A phenylalanine, set in a loop between an aspartate and an arginine, stood out on this surface of the Htaa protein from an unclassified Microbacterium. Beside it lay a short helical stretch bearing leucine and methionine, and an acidic loop. The binder was an 87-residue minibinder with three helices. All structures were models, so every effect on binding was computed rather than measured.

Target sequence: MTPRADQSVPVSDSAARASLAWAVKPSFWSYVLDAGGSITAVGSAEIVGAEVRFPTVAPPAAGGATNRRSFVGGVIFDAHHGALRAAVFDPALEESSTGTTLTARLGIHDVERVALADIDPRTLSATLRLEGAMLFDFRYAPGTELAPVRLV

Starting binder: SEEEEEPLTEEELRRLRRIAKRLGREIDRFIERHRRAGIRITQEEFDELVYRVLRKANSYMRRYRRALRYLIDQGAYRIAKYNAELQ

Predicted structure:
């Protein structure tokens, strides 16, 4: 009787099933491609235009909390025959006392999640966190603006 | 991933120890400077300090990712402890 009437829970099926669309960092895309590298979608993720789309994963079994939106699939950026490699797997949007954070695993077999970016909950703009700079081998400083996330 | 399964070479371990020592020294100086002023260390200041040190290790990041994360976490813990002691 209750979850659909609660404003702290998504009120529509389309919002609950939305994919995460994220271009990561457009200039990084260009750099990889200009270097003759590749950008590859993995698993259920899909490259659509200049964005990666990560499907929504089934609701978490633990608690059914509304503070985390989980997605599935990955993207791998590879240049210079593997010398430059950045990977994002299974991203999630997580709420905490400090705000909204985009998290992900940086390798397909990694267990631990990395807090990639702070997300402005109104504009969905993404700002790189220190831990997230590992994604780019610290080529970009914390505070660097990344592509905004979208729910599509 | 394959990166996590390969053991680090002795040279790679030596480089990690150098990074850890430099980060430790920079954090020591940073804490002492702020302690003299009686002020908190902000997250932005900590992030910039760590980035400055780790930027120089750029060519080894992927191989060292787990170890670097551990060093970042240890540094963050030291800063949190300092801020809590400051009152």
């Amino acid at each position: 009787m209750t979850p659909r009437a609660d404003q702290s829970v998504p009120v529509s099926d389309s919002a609950a099933r939305a994919s995460l669309a994220w271009a990561v960092k457009p200039s990084f895309w260009s750099y990889v491609l200009d270097a003759g590298g590749s950008i590859t979608a993995v698993g259920s993720a899909e490259i659509v235009g200049a964005e990666v789309r990560f499907p929504t994963v089934a609701p978490p079994a633990a608690g059914g909390a509304t503070n985390r939106r989980s997605f599935v699939g990955g993207v791998i950026f590879d240049a210079h025959h593997g010398a430059l490699r950045a990977a994002v797997f299974d991203p999630a949007l997580e709420e905490s006392s400090t705000g909204t954070t985009l998290t992900a695993r940086l390798g397909i077999h990694d267990v631990e999640r990395v807090a990639l970016a702070d997300i402005d909950p109104r504009t969905l703009s993404a700002t790189l966190r220190l831990e997230g700079a590992m994604l780019f081998d610290f080529r970009y400083a914390p505070g660097t603006e990344l592509a905004p996330v979208r729910l599509v | 991933s394959e990166e996590e399964e390969e053991p680090l070479t002795e040279e790679e371990l030596r480089r990690l120890r150098r990074i850890a020592k430099r980060l430790g020294r920079e954090i020591d100086r940073f804490i002492e400077r702020h302690r003299r002023a009686g002020i908190r260390i902000t997250q932005e200041e900590f992030d910039e300090l760590v980035y400055r040190v780790l930027r120089k290790a750029n060519s080894y990041m992927r191989r060292y990712r787990r170890a670097l994360r551990y060093l970042i976490d240890q540094g963050a813990y030291r800063i949190a402890k300092y801020n809590a002691e400051l009152q």

The starting design had no reliable placement on the target, so its contacts were unknown. Each mutant was built from the best design so far and compared with it.

R65V replaced an arginine in binder helix 3. Here the mutation lowered predicted binding and was dropped. The mutant had no reliable placement either, leaving no contacts to explain the loss.

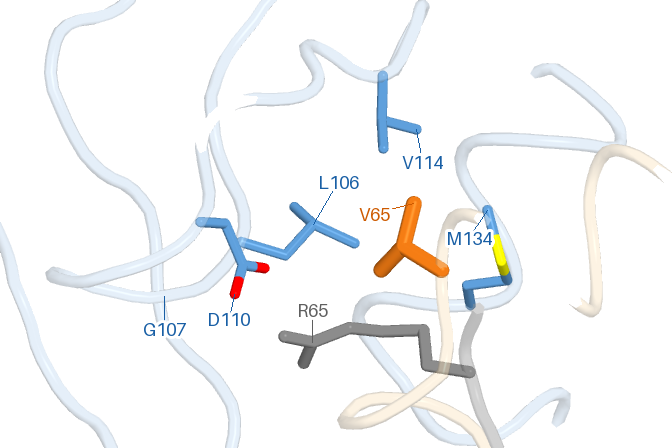
R65V near target L106, D110 and M134, with the old side chain gray, the new one orange and target residues blue. These views use one predicted model apiece and draw its polar contacts as dashes; a bond that most other predictions lack is treated as absent in the text.

R69W put a bulky aromatic ring one turn further along that helix. After this change, the binder was predicted to hold the target more loosely than the starting design did. Its position stayed uncertain, as did the cause.

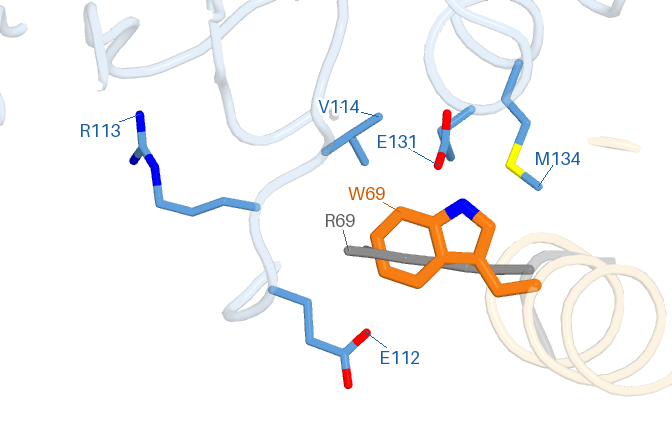
R69W near target R113, V114, E131 and M134.

E5S removed a negative charge from the binder's N-terminal loop. The variant looked like neither a better nor a worse binder in the models, and was not kept. S5 made no lasting contact with the target, which may explain why it mattered little.

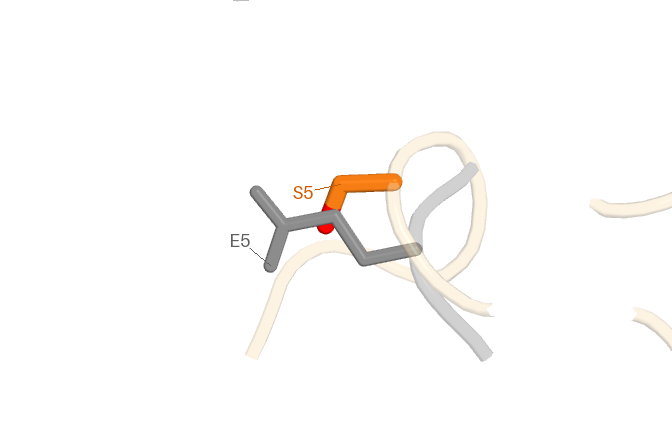
E5S, with no target residue close enough to draw.

R15E/E48R/Y82E altered a charge in each binder helix. The sequence containing them was predicted to bind more loosely. It had no dependable binding position, and the three effects could not be separated.

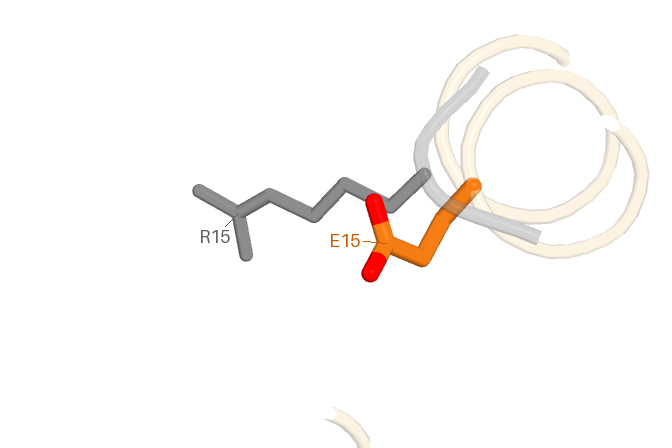
R15E, with no target residue close enough to draw.

Y60P replaced a tyrosine in the loop between binder helices 2 and 3. Here the mutation greatly raised predicted binding, giving a new best design so far. The binder now settled on the target, with P60 only grazing target A83 and D137. So little contact suggested an indirect benefit: proline restricts the backbone and may have set the loop in a useful shape.

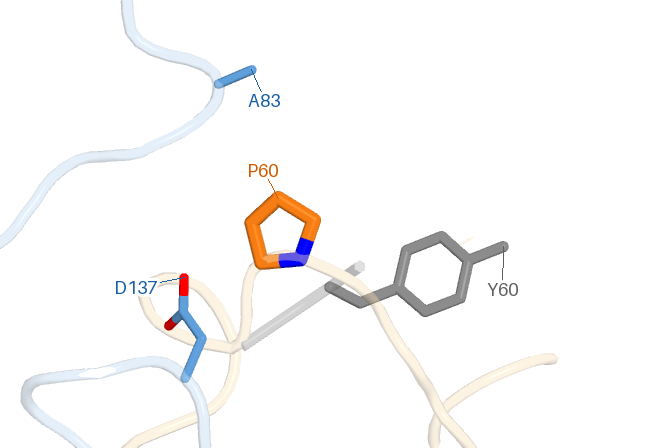
Y60P beside target A83 and D137.

R55Y replaced a helix 2 arginine that hydrogen-bonded to the backbone of target R139. After the swap, the modelled binder held on more loosely than the best design so far. Y55 only brushed target F138 and R139, and binder E4 lost contact with target H109. The stiff ring probably could not aim its hydroxyl at the backbone.

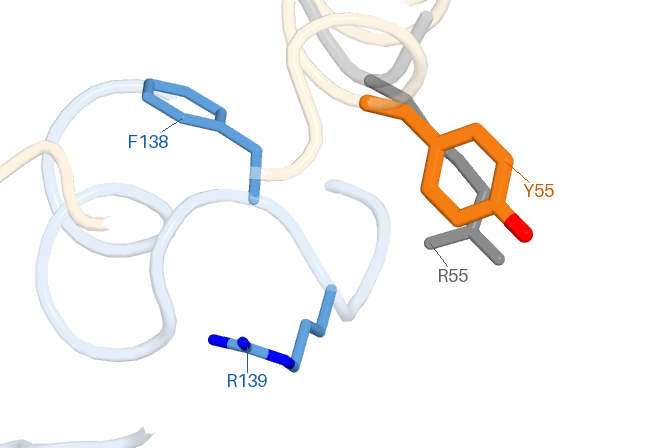
R55Y beside target F138 and R139.

R62T shortened a residue near the start of helix 3 that hydrogen-bonded to the backbone of target G82 and lay against target R85. The variant looked like a far better binder in the models and was carried forward with Y60P. T62 hydrogen-bonded to the R85 backbone, touched target L135 and bonded to target D137 through its own backbone. Threonine's hydroxyl and methyl seemed to suit this partly polar spot, without placing a positive charge beside R85.

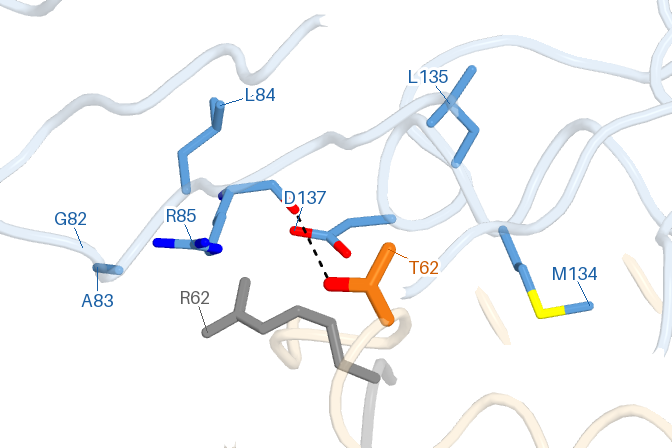
R62T among target G82, R85, L135 and D137.

R55Y was then made in this background, where R55 hydrogen-bonded to the backbone of both target F138 and R139. The sequence containing it was predicted to bind far more loosely. No reliable placement survived, suggesting that these bonds helped anchor helix 2.

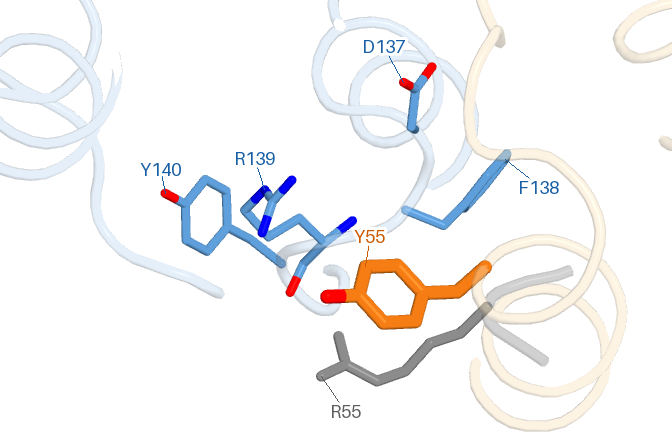
R55Y laid onto the earlier pose, beside target D137 to Y140.

I31V trimmed a helix 1 residue that had no regular contact with the target. Here the mutation lowered predicted binding. V31 also stayed clear of the target, while binder R69 gained contact with target V114 and M134. The contacts did not explain the loss.

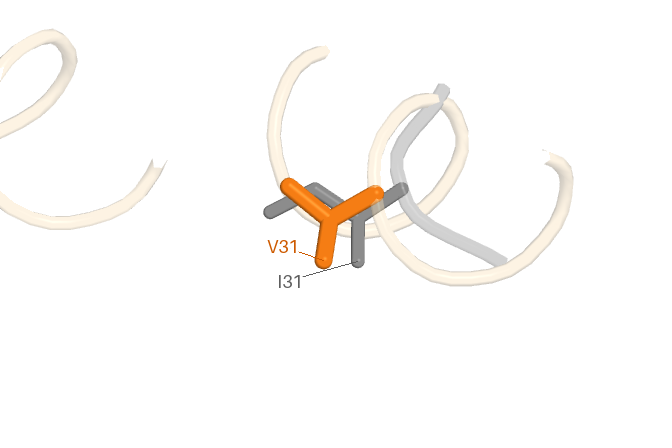
I31V, with no target residue close enough to draw.

R55Y/M61R/R65Y changed R55 along with two helix 3 residues. M61 had rested against target D137 and F138, its backbone bonding to D137, and R65 had touched target L106 and formed a salt bridge with target D110. After these changes, the binder was predicted to hold on far more loosely. It shifted position: Y55 left the target, R61 only skimmed D137, and Y65 met target M134 and F138. Binder T62 and R69 also lost hydrogen bonds to the target backbone. No single mutation could be blamed.

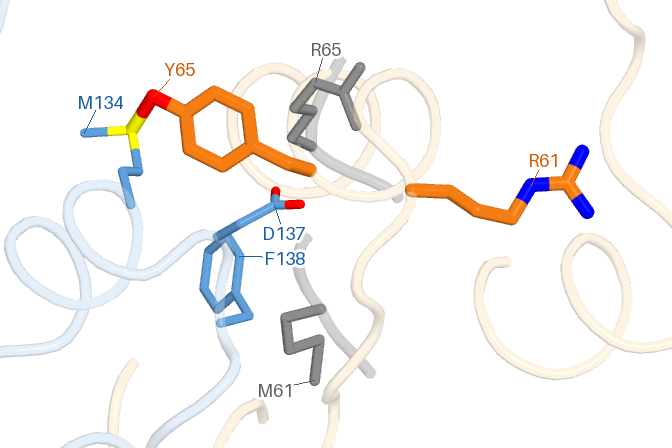
R65Y and M61R near target M134, D137 and F138, with the old binder laid onto the new pose.

E3I/R55Y/P60K replaced binder E3, which lightly touched target I108 and H109, along with the hydrogen-bonding R55 and the loop proline. The variant looked like a far worse binder in the models. Its placement became unreliable. R55Y alone had done as much, so the other two mutations could not be judged.

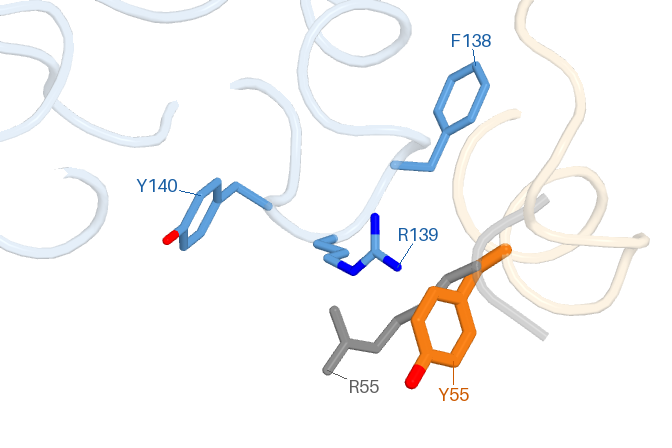
R55Y beside target F138, R139 and Y140.

F46M/R66F/I72L altered F46 in helix 2, which grazed target L130, and two helix 3 residues: R66, salt-bridged to target D110, and I72, which leaned on L130. The sequence containing them was predicted to bind far more loosely, with no settled position. Phenylalanine cannot form a salt bridge, a plausible cause that was not tested alone.

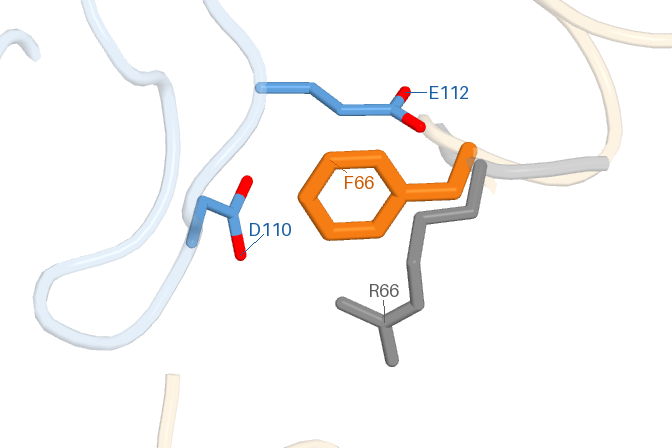
R66F laid onto the earlier pose, near target D110 and E112.

F46M/L54D/T62N combined the same F46 change with mutations at L54, which lay against target F138, and T62, which engaged target R85, L135 and D137. Here the combination greatly lowered predicted binding. No dependable placement remained. A charge against the F138 ring or the loss of threonine's fit could each have contributed.

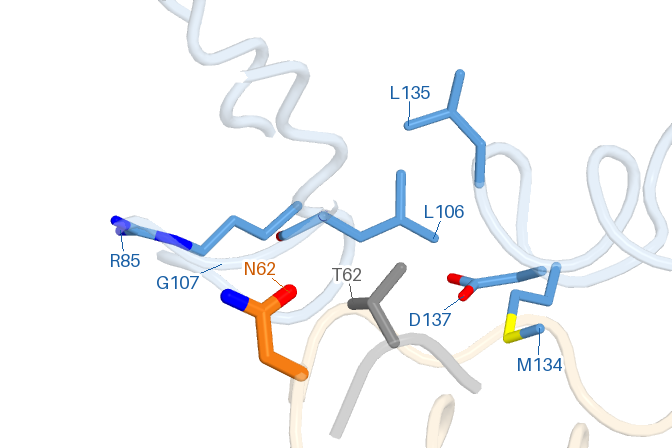
T62N laid onto the earlier pose, among target R85, L135 and D137.

V50A shrank a helix 2 side chain that rested on target L130. After the change, the modelled binder held on far more loosely. A50 still reached L130 and binder R69 gained contact with target M134, but binder T62 lost its contacts with target R85 and L135. The smaller side chain may have let the helices settle differently, disturbing a distant part of the interface.

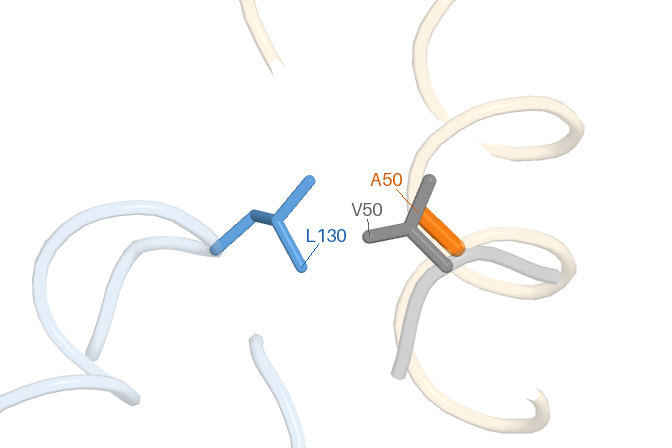
V50A beside target L130.

R69L replaced a helix 3 arginine that hydrogen-bonded to the backbone of target R113. The variant looked like a better binder in the models and became the best design so far. L69 nestled against target V114, E131 and M134. A medium-sized nonpolar side chain apparently suited this largely greasy patch. Tryptophan might have been too large, though it was tried only in the starting design.

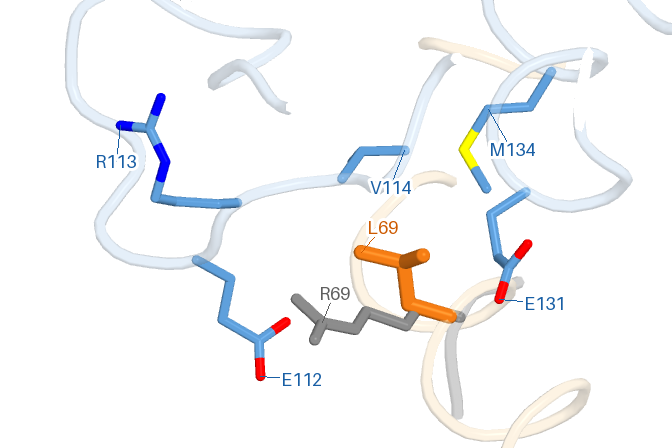
R69L among target R113, V114, E131 and M134.

Y51P replaced a helix 2 tyrosine that lay across target F138, Y140, A141 and P142. The sequence containing it was predicted to bind far more loosely. The binder no longer had a reliable position, probably because proline both removed the broad ring and disrupted the helix.

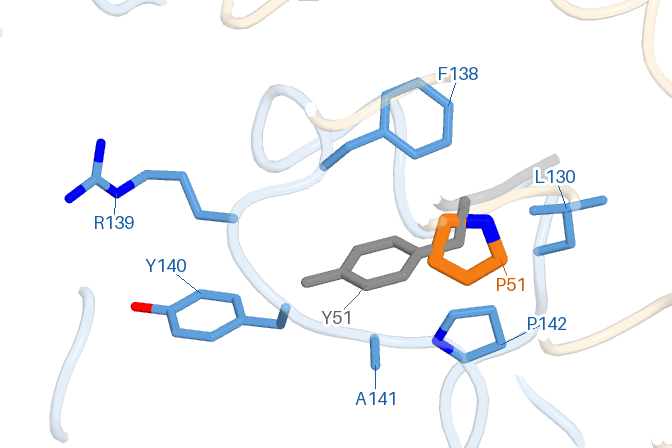
Y51P laid onto the earlier pose, near target F138, Y140, A141 and P142.

P60Y/M61P/T62R restored two starting residues and put a proline between them, in the binder segment that met target A83, R85, L135, D137 and F138. Here the combination greatly lowered predicted binding. Y60 touched F138, P61 lost contact, and R62 formed a salt bridge with target D110. Binder R65 moved from D110 toward target L106 and M134, and binder R55 lost its bond to F138. Proline lacks the backbone NH that M61 probably offered D137, but the two reversions could also have explained the loss.

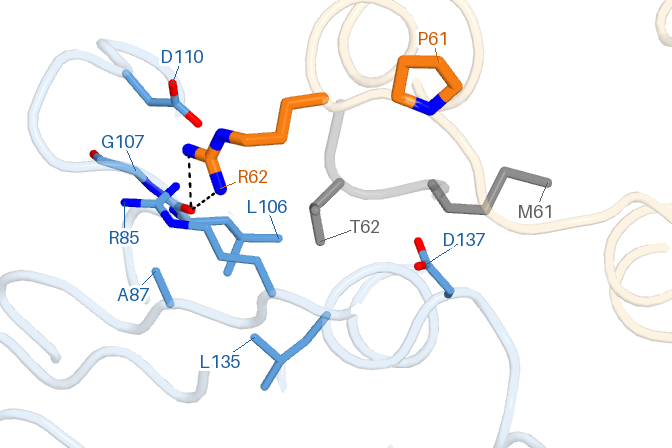
T62R and M61P near target R85, D110, L135 and D137.

L54V shortened the helix 2 leucine that lay against target F138. After the swap, the binder was predicted to hold on far more loosely, and its placement became uncertain. Valine may have fallen short of the ring, and it also favors helices less than leucine does.

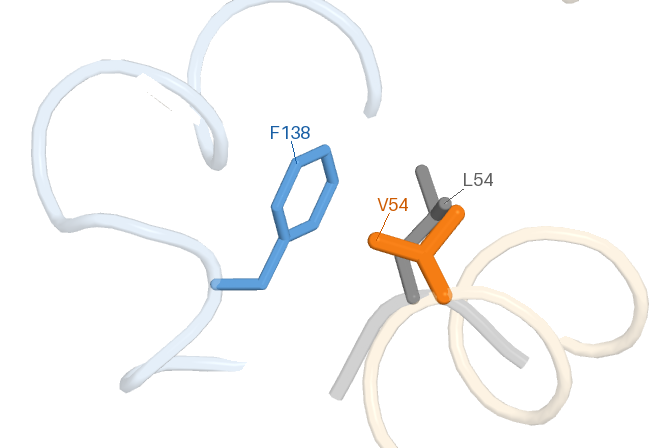
L54V beside target F138.

Y51F/R55H/L68V changed three binder residues around target F138: Y51, which also covered target Y140 to P142, the backbone-bonding R55, and L68 in helix 3, which grazed F138 and target M134. The variant looked like a better binder in the models and was kept. F51 retained the tyrosine's contacts, H55 still hydrogen-bonded to the F138 backbone, V68 sat more firmly against M134 and F138, and binder R65 gained contact with M134. Closer nonpolar contact may have helped, but no mutation could be credited alone.

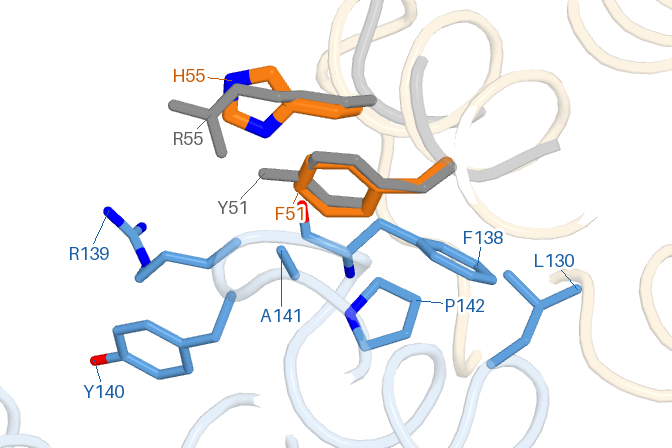
Y51F and R55H near target F138, R139, Y140 and P142.

That mutant, carrying Y51F/R55H/Y60P/R62T/L68V/R69L, was the best overall. It had a confidently modelled interface and was predicted to bind far better than the starting design.

Final binder: SEEEEEPLTEEELRRLRRIAKRLGREIDRFIERHRRAGIRITQEEFDELVFRVLHKANSPMTRYRRAVLYLIDQGAYRIAKYNAELQ

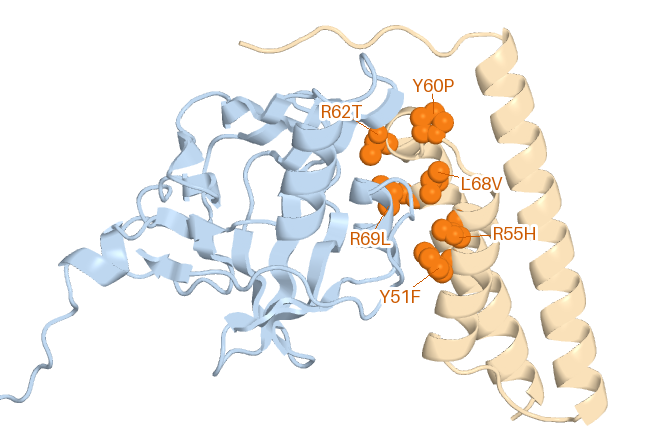
The final complex, with the target pale blue, the binder pale orange and side chains that differ from the start as orange spheres.

The predictions favored a binder that surrounded target F138 with nonpolar side chains from helices 2 and 3: an aromatic ring at 51, leucine at 54, methionine at 61 and valine at 68. Binder V50 and I72, with D47 alongside, covered target L130, while leucine at 69 suited target V114 and M134.

At the polar edges, the models favored arginine or histidine at binder position 55 for bonding to the target backbone, and threonine at 62 beside target R85 and L135. Proline at 60 appeared to set up the following turn, where the backbones of binder residues 61 and 62 bonded to target D137. Binder R65 and R66 paired with target D110. The changes to avoid, as predicted, were tyrosine at 55, proline at 51, smaller side chains at 50 or 54, and valine at 31, even though that position lay away from the target.